Designing a nanobody against a bacterial addiction module antitoxin

This site asks a binder to handle two kinds of chemistry side by side. Aromatic and aliphatic groups on the target's helices and an adjoining strand offer greasy surface to cover. Around them lie charged and polar groups, which pay a price for leaving water unless they find a partner.

Target, a bacterial addiction module antitoxin: MTYQVEFTKKAFKQLGKLSKDLQQKIKTKVQELADNPRHSGVVKLENSDDRYRIRIGDYRVLYEIEDDLLIVSVIRVGHRRDVYRNE

Starting nanobody: QVQLVESGGGSVQAGGSLRLSCAASGYDLFFMAVGWFRQAPGKEREGVAALGGIGGATYYADSVKGRFTVSLDNAKNTVYLQMNSLKPEDTALYYCAASPRGPVSLYILDVYDYWGQGTQVTVSA

Predicted complex (target, then binder):
Amino acid sequence: MTYQVEFTKKAFKQLGKLSKDLQQKIKTKVQELADNPRHSGVVKLENSDDRYRIRIGDYRVLYEIEDDLLIVSVIRVGHRRDVYRNE
Amino acid sequence: QVQLVESGGGSVQAGGSLRLSCAASGYDLFFMAVGWFRQAPGKEREGVAALGGIGGATYYADSVKGRFTVSLDNAKNTVYLQMNSLKPEDTALYYCAASPRGPVSLYILDVYDYWGQGTQVTVSA
């Protein structure tokens, strides 16, 4: 069963600011989410019903899962210092 | 700024083939969904084929199924539309469109944030 991965406008803009090397690493990781958005490398965030993150070095990809629609929505991409801030 | 440029259009006799290209700059198409649309003179723009975003499927209009194939070349940041067994009714201005949001649609054009200027395909009997 395959999930479709999409990006919010904010996450899309954040991703575009990252280096090409980091974007390449993120490609691999988001493809894994399409196959299994709850694989062993994923952490479910506390204080959130449906928020998860994956780690790439010092960077994080935050996402939500909508199982009824088979959608993974990437909501934030950024450095671990910044990605969890409320905005 | 994402920019899309179509190429590969031209004139061909019925039964022939063409391959359209949609080259992107300013962002990696891997992270985007891409659709191909066409507009014949005096008609509304219609969806032809789409490649969904990551994990998404391919979609084709009934009129082109089995004849057209959409694909992505990540190394060239380019989406192709391979058009085989062309018919005069395929004559149109062909556009590519892209969106970071999914799922894509062949029917709802507002989902696409970026559009190319189009490339003309003319199929003579």
């Amino acid at each position: 069963m395959t999930y479709q991965v999409e990006f919010t406008k904010k996450a899309f803009k954040q991703l575009g600011k990252l280096s090409k090397d980091l974007q390449q690493k993120i490609k691999t990781k988001v493809q894994e989410l399409a196959d299994n958005p709850r694989h062993s490398g994923v952490v479910k965030l506390e204080n959130s019903d449906d928020r998860y993150r994956i780690r790439i070095g010092d960077y994080r990809v935050l996402y939500e899962i909508e199982d009824d629609l088979l959608i993974v929505s990437v909501i934030r991409v950024g450095h671990r210092r910044d990605v969890y801030r409320n905005e | 700024q994402v920019q899309l440029v179509e190429s590969g259009g031209g004139s061909v006799q019925a039964g022939g083939s063409l391959r359209l290209s949609c080259a992107a700059s300013g962002y990696d198409l891997f992270f985007m969904a891409v659709g191909w649309f066409r507009q014949a003179p005096g008609k509304e723009r219609e969806g032809v084929a789409a490649l969904g975003g990551i994990g998404g499927a391919t979609y084709y209009a009934d009129s082109v199924k089995g004849r057209f194939t959409v694909s992505l070349d990540n190394a060239k940041n380019t989406v192709y539309l391979q058009m085989n067994s062309l018919k005069p009714e395929d004559t149109a201005l062909y556009y590519c469109a892209a969106s970071p949001r999914g799922p894509v649609s062949l029917y709802i054009l507002d989902v696409y944030d970026y559009w190319g200027q189009g490339t003309q395909v003319t199929v003579s009997a």

Structures and binding changes alike come from computer prediction, with nothing measured at the bench. Numbering runs sequentially along each chain, without an antibody scheme. Each step edits the incumbent, the best design so far, and is compared with it. Residues belong to the binder unless labelled as the target's.

1. Q: How do Y to K at position 27 and F to S at position 31 affect complex formation? A: It is predicted to be strongly disfavoured. In CDR1, Y27 hydrogen-bonds to the backbone of target F12 and covers target F12, L15 and G16, while F31 lies against target F7, L15, Q23 and K27. The variant has no reliable placement. Losing both rings probably strips away hydrophobic contact, though their shares cannot be separated.

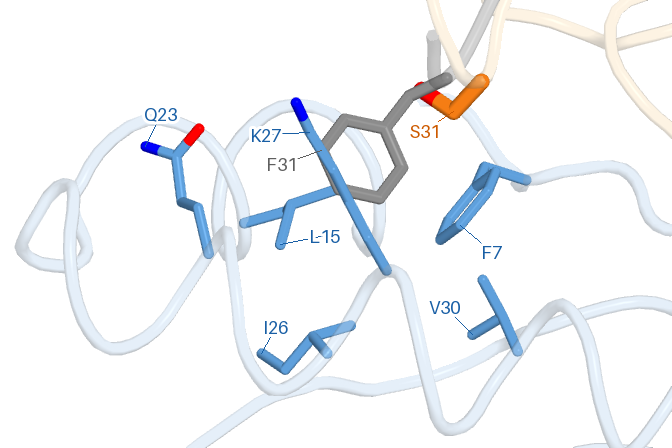
F to S at position 31, overlaid on the earlier pose near target F7, L15 and K27, with the old side chain gray, the new one orange and target residues blue. Throughout, dashed lines are the polar contacts of just the one model drawn; only those that persist from model to model count as bonds in the text.

2. Q: Do F to W at position 30 and G to T at position 56 affect binding? A: They seem to: predicted binding weakens greatly. F30 rests on target K27 and Q31, and G56 in CDR2 grazes target Q4. Both replacements add bulk, so crowding is plausible, but the model finds no trustworthy pose to show it.

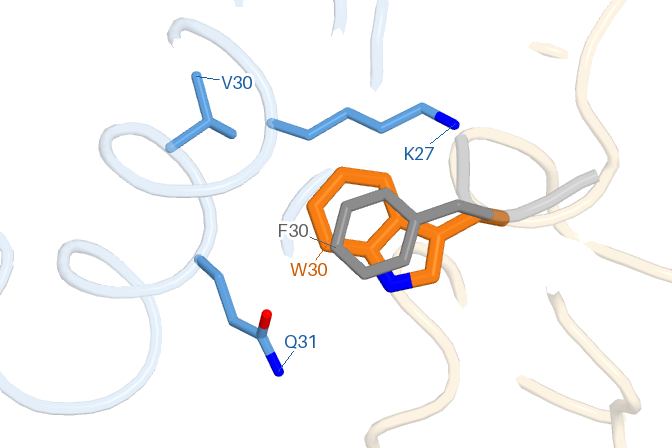
F to W at position 30, with target K27, V30 and Q31.

3. Q: What affinity change is expected from G to R at position 55 and Y to F at position 114? A: A decrease is expected. G55 skims target T2, Y3, Q4 and A34, and Y114 in CDR3 leans on target F12. One edit adds a long cation and the other removes a hydroxyl. With the new pose uncertain, either could be responsible.

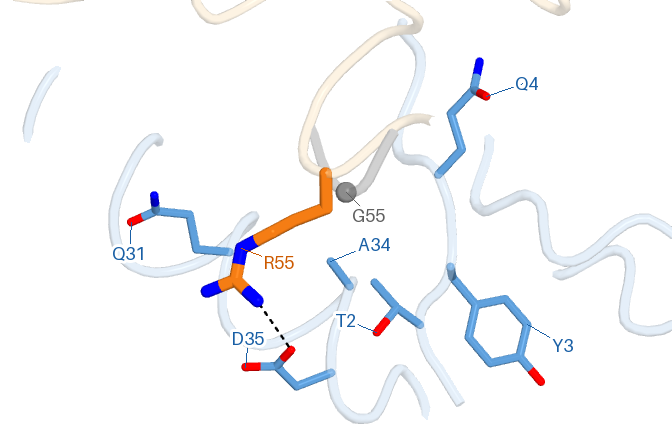
G to R at position 55, with target T2, Y3, Q4 and A34.

4. Q: What is the verdict on D to S at position 28 and D to E at position 113? A: Very unfavourable; predicted binding drops sharply. D28 forms a salt bridge with target K27, whereas D113 only brushes target K9. No dependable pose emerges. Neutral serine cannot supply the bridge, which is a likely cost, although neither edit is isolated.

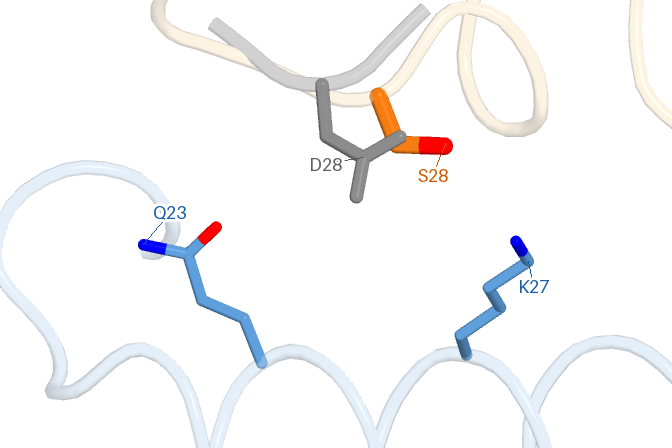
D to S at position 28, with target Q23 and K27.

5. Q: What do G to L at position 52 and I to N at position 54 do to the interaction? A: They are predicted to loosen it greatly. G52 has only a glancing contact with target Q4. I54 nestles among target V5, F7, V30 and Q31, and its backbone hydrogen-bonds to that of target V5. The variant cannot be placed reliably. Polar asparagine probably suits this greasy patch poorly, though the leucine may contribute.

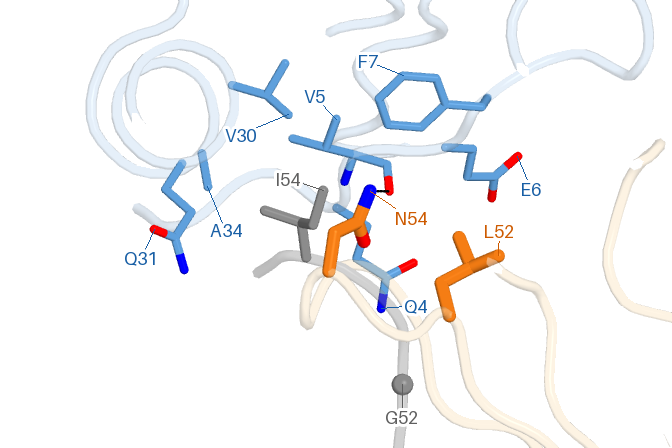
I to N at position 54 and G to L at position 52, with target Q4, V5, F7 and V30.

6. Q: Where does the variant with F to K at position 31 and P to H at position 103 land relative to the incumbent? A: Far below it in the prediction, with no settled pose. P103 in CDR3 hardly reaches target Q4 and E6. The likelier problem is trading the F31 ring for a positive charge beside target F7, L15 and K27, but the pairing leaves this unproven.

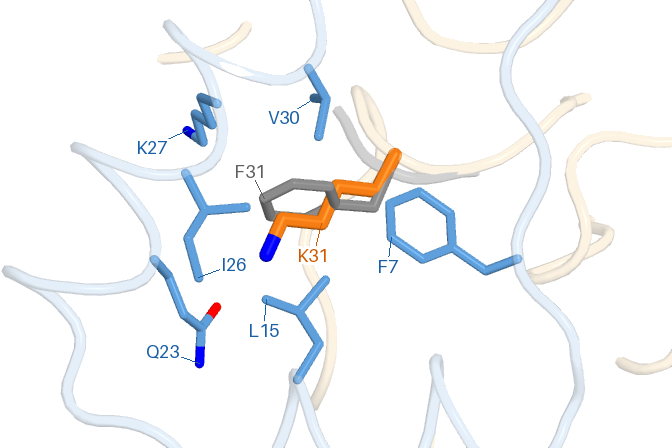
F to K at position 31, overlaid on the earlier pose near target F7, L15 and K27.

7. Q: How does G to R at position 53 affect complex formation? A: It is predicted to be strongly disfavoured. G53 makes only faint contact with target Q4, and the variant has no credible placement, so contacts do not explain the loss. CDR2 may need glycine's small size or backbone freedom here.

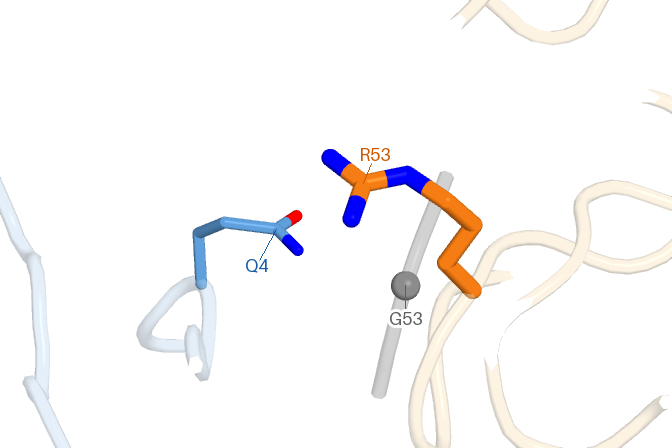
G to R at position 53, with target Q4.

8. Q: Do D to E at position 28 and P to D at position 100 affect binding? A: They appear to: modelled binding is much weaker, and the pose is unresolved. Glutamate keeps the charge that pairs with target K27 but lengthens its reach. P100 sits against target F12 and shares a backbone hydrogen bond with target F7. Aspartate there may relax the loop and put charge beside a ring, though either edit could be the cause.

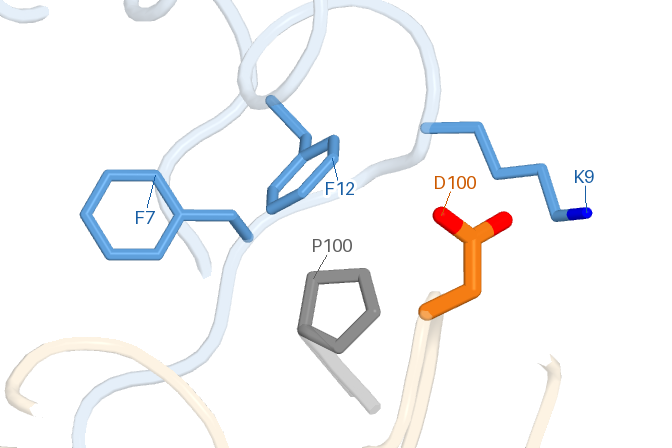
P to D at position 100, overlaid on the earlier pose near target F7, K9 and F12.

9. Q: What affinity change is expected from Y to D at position 27 and G to D at position 52? A: A large predicted decrease. One carboxylate replaces the ring covering target F12, L15 and G16, and another replaces the glycine near target Q4. No firm pose results. Burying either charge without a partner would probably be costly.

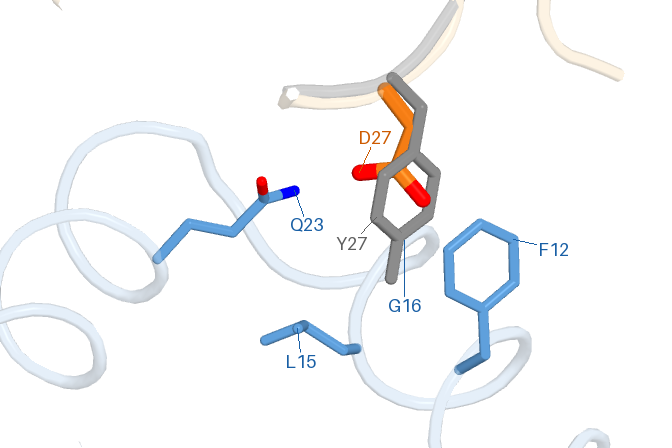
Y to D at position 27, overlaid on the earlier pose near target F12, L15 and G16.

10. Q: What is the verdict on Y to R at position 114? A: Unfavourable; computed binding goes down. Y114 meets target F12 ring to ring. Arginine can stack on aromatics, but this variant yields no convincing pose. Since phenylalanine also appears in a weaker variant, in step 3, the whole tyrosine side chain may matter.

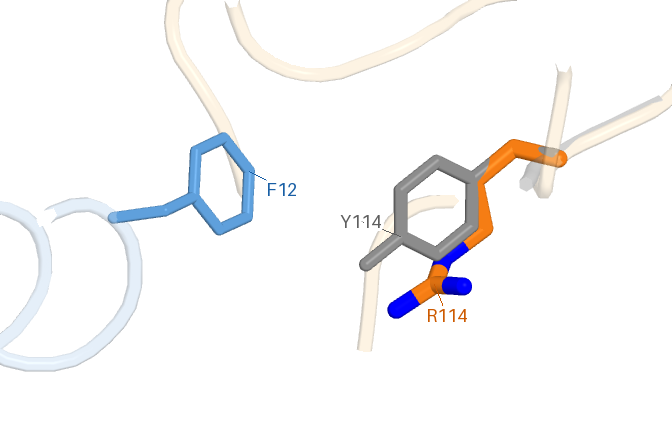
Y to R at position 114, overlaid on the earlier pose near target F12.

11. Q: What do G to I at position 52 and G to T at position 55 do to the interaction? A: They are predicted to tighten it. I52 still only grazes target Q4, but T55 settles against target T2, where glycine merely skimmed. I54 loses its backbone hydrogen bond to target V5. The branched side chains may steady CDR2 enough to compensate, though neither earns the credit alone. Both edits enter the incumbent.

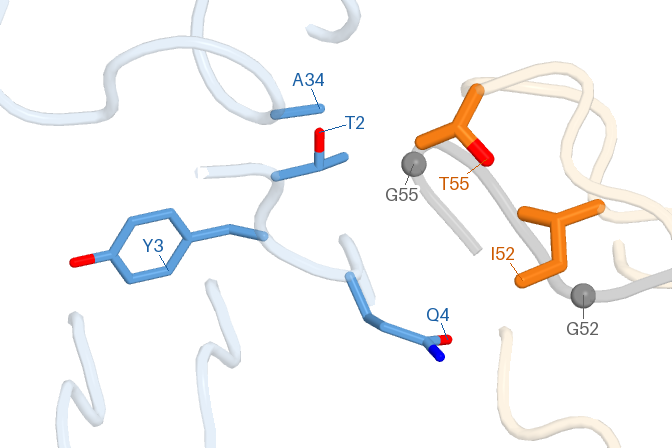
G to T at position 55 and G to I at position 52, with target T2, Y3, Q4 and A34.

12. Q: Where does the variant with Y to R at position 27 land relative to the incumbent? A: Far below it in predicted binding, with no reliable pose. This edit isolates Y27, which covers target F12 and G16 and hydrogen-bonds to the backbone of target F12. Together with the lysine and aspartate variants, it suggests that a charged side chain cannot do the phenol ring's job.

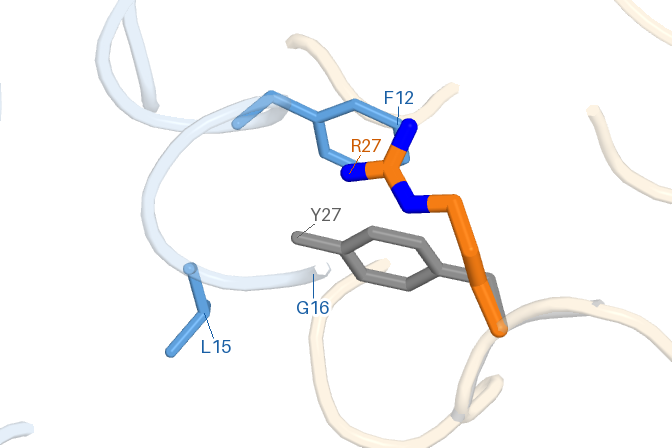
Y to R at position 27, overlaid on the earlier pose near target F12, L15 and G16.

13. Q: How does P to R at position 103 affect complex formation? A: It is predicted to be favoured. In the incumbent, P103 rests against target E6 without answering its charge. R103 forms a salt bridge with that glutamate, which plausibly explains the gain. The edit is carried forward.

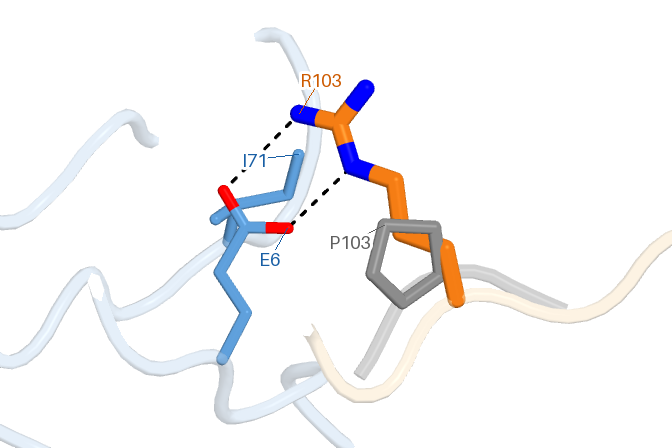
P to R at position 103, with target E6 and I71.

14. Q: Does F to L at position 31 affect binding? A: It seems to: predicted binding weakens greatly. F31 fits among target F7, L15, Q23, I26 and K27, and the leucine variant has no secure placement. With serine and lysine also appearing in much weaker variants, the inference is that this hollow needs a broad, flat ring, and that greasiness alone is insufficient.

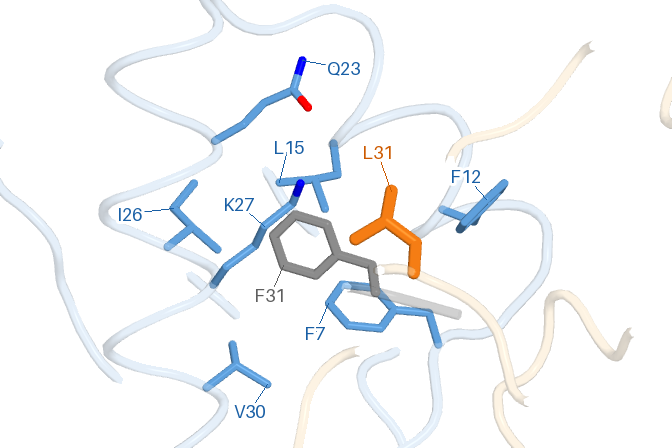
F to L at position 31, with target F7, L15, Q23, I26 and K27.

15. Q: What affinity change is expected from Y to H at position 27 and I to T at position 54? A: A steep decrease is expected. H27 lies against target F12, L15 and G16 but lacks tyrosine's hydrogen bond to the target backbone. I54 contacts target V5, F7, V30 and Q31, with a backbone hydrogen bond to the last, while T54 retains only target V30. Either loss could matter, and the second echoes the polar replacement in step 5.

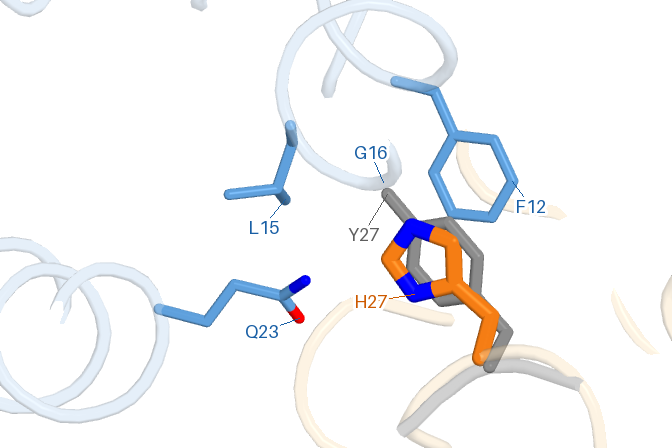
Y to H at position 27, with target F12, L15 and G16.

16. Q: What is the verdict on A to S at position 57 and G to A at position 102? A: Favourable; predicted binding goes up. A57 has no lasting target contact, whereas S57 hydrogen-bonds to target Q4. G102 brushes target Q4 and V5, whereas A102 fits against target Q4 and E6 and hydrogen-bonds to the latter through its backbone. T55 also gains packing and a hydrogen bond with target Q4, and framework V2 reaches target F12. The small additions probably improve the fit along the strand, and both are kept.

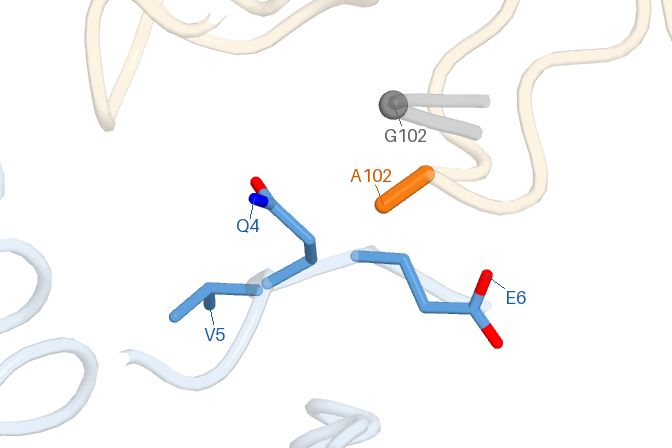
G to A at position 102, with target Q4, V5 and E6.

The best design carries I52, T55, S57, A102 and R103, and is predicted to bind far better than the start, in a confidently modelled pose.

Final nanobody: QVQLVESGGGSVQAGGSLRLSCAASGYDLFFMAVGWFRQAPGKEREGVAALIGITGSTYYADSVKGRFTVSLDNAKNTVYLQMNSLKPEDTALYYCAASPRARVSLYILDVYDYWGQGTQVTVSA

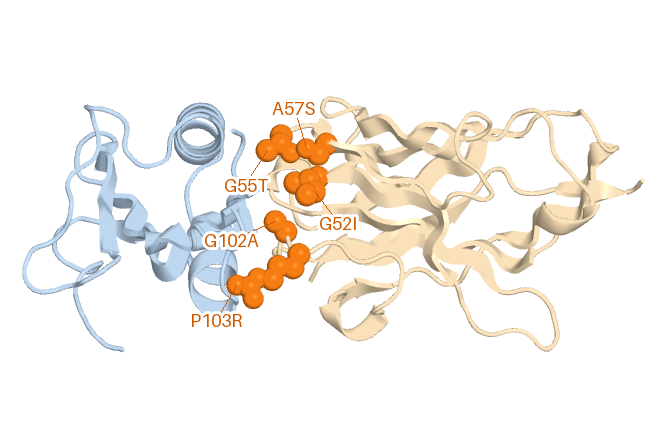
The whole final complex, with the target pale blue, the binder pale orange and side chains that differ from the start as orange spheres.

What does this target want from a binder? The predictions favour tyrosine at 27 to cover target F12 and bond to the helix backbone, and phenylalanine at 31 between target F7, L15 and K27. M32, P100 and Y114 also surround target F12. Evidence from paired edits supports keeping hydrophobic I54 against target V5, F7 and V30, and F30 and acidic D28 beside target K27.

Along the target's strand, the predictions favour modest additions: branched I52 and the hydroxyls of T55 and S57 around target Q4, and a small A102 against target E6. Arginine is favoured at 103, although in the final model it lies against target I71 and its salt bridge to target E6 is no longer seen.

The predictions argue against charge at 27 or 114, a smaller or non-aromatic side chain at 31, arginine in place of G53 and, less certainly, polar residues at 54.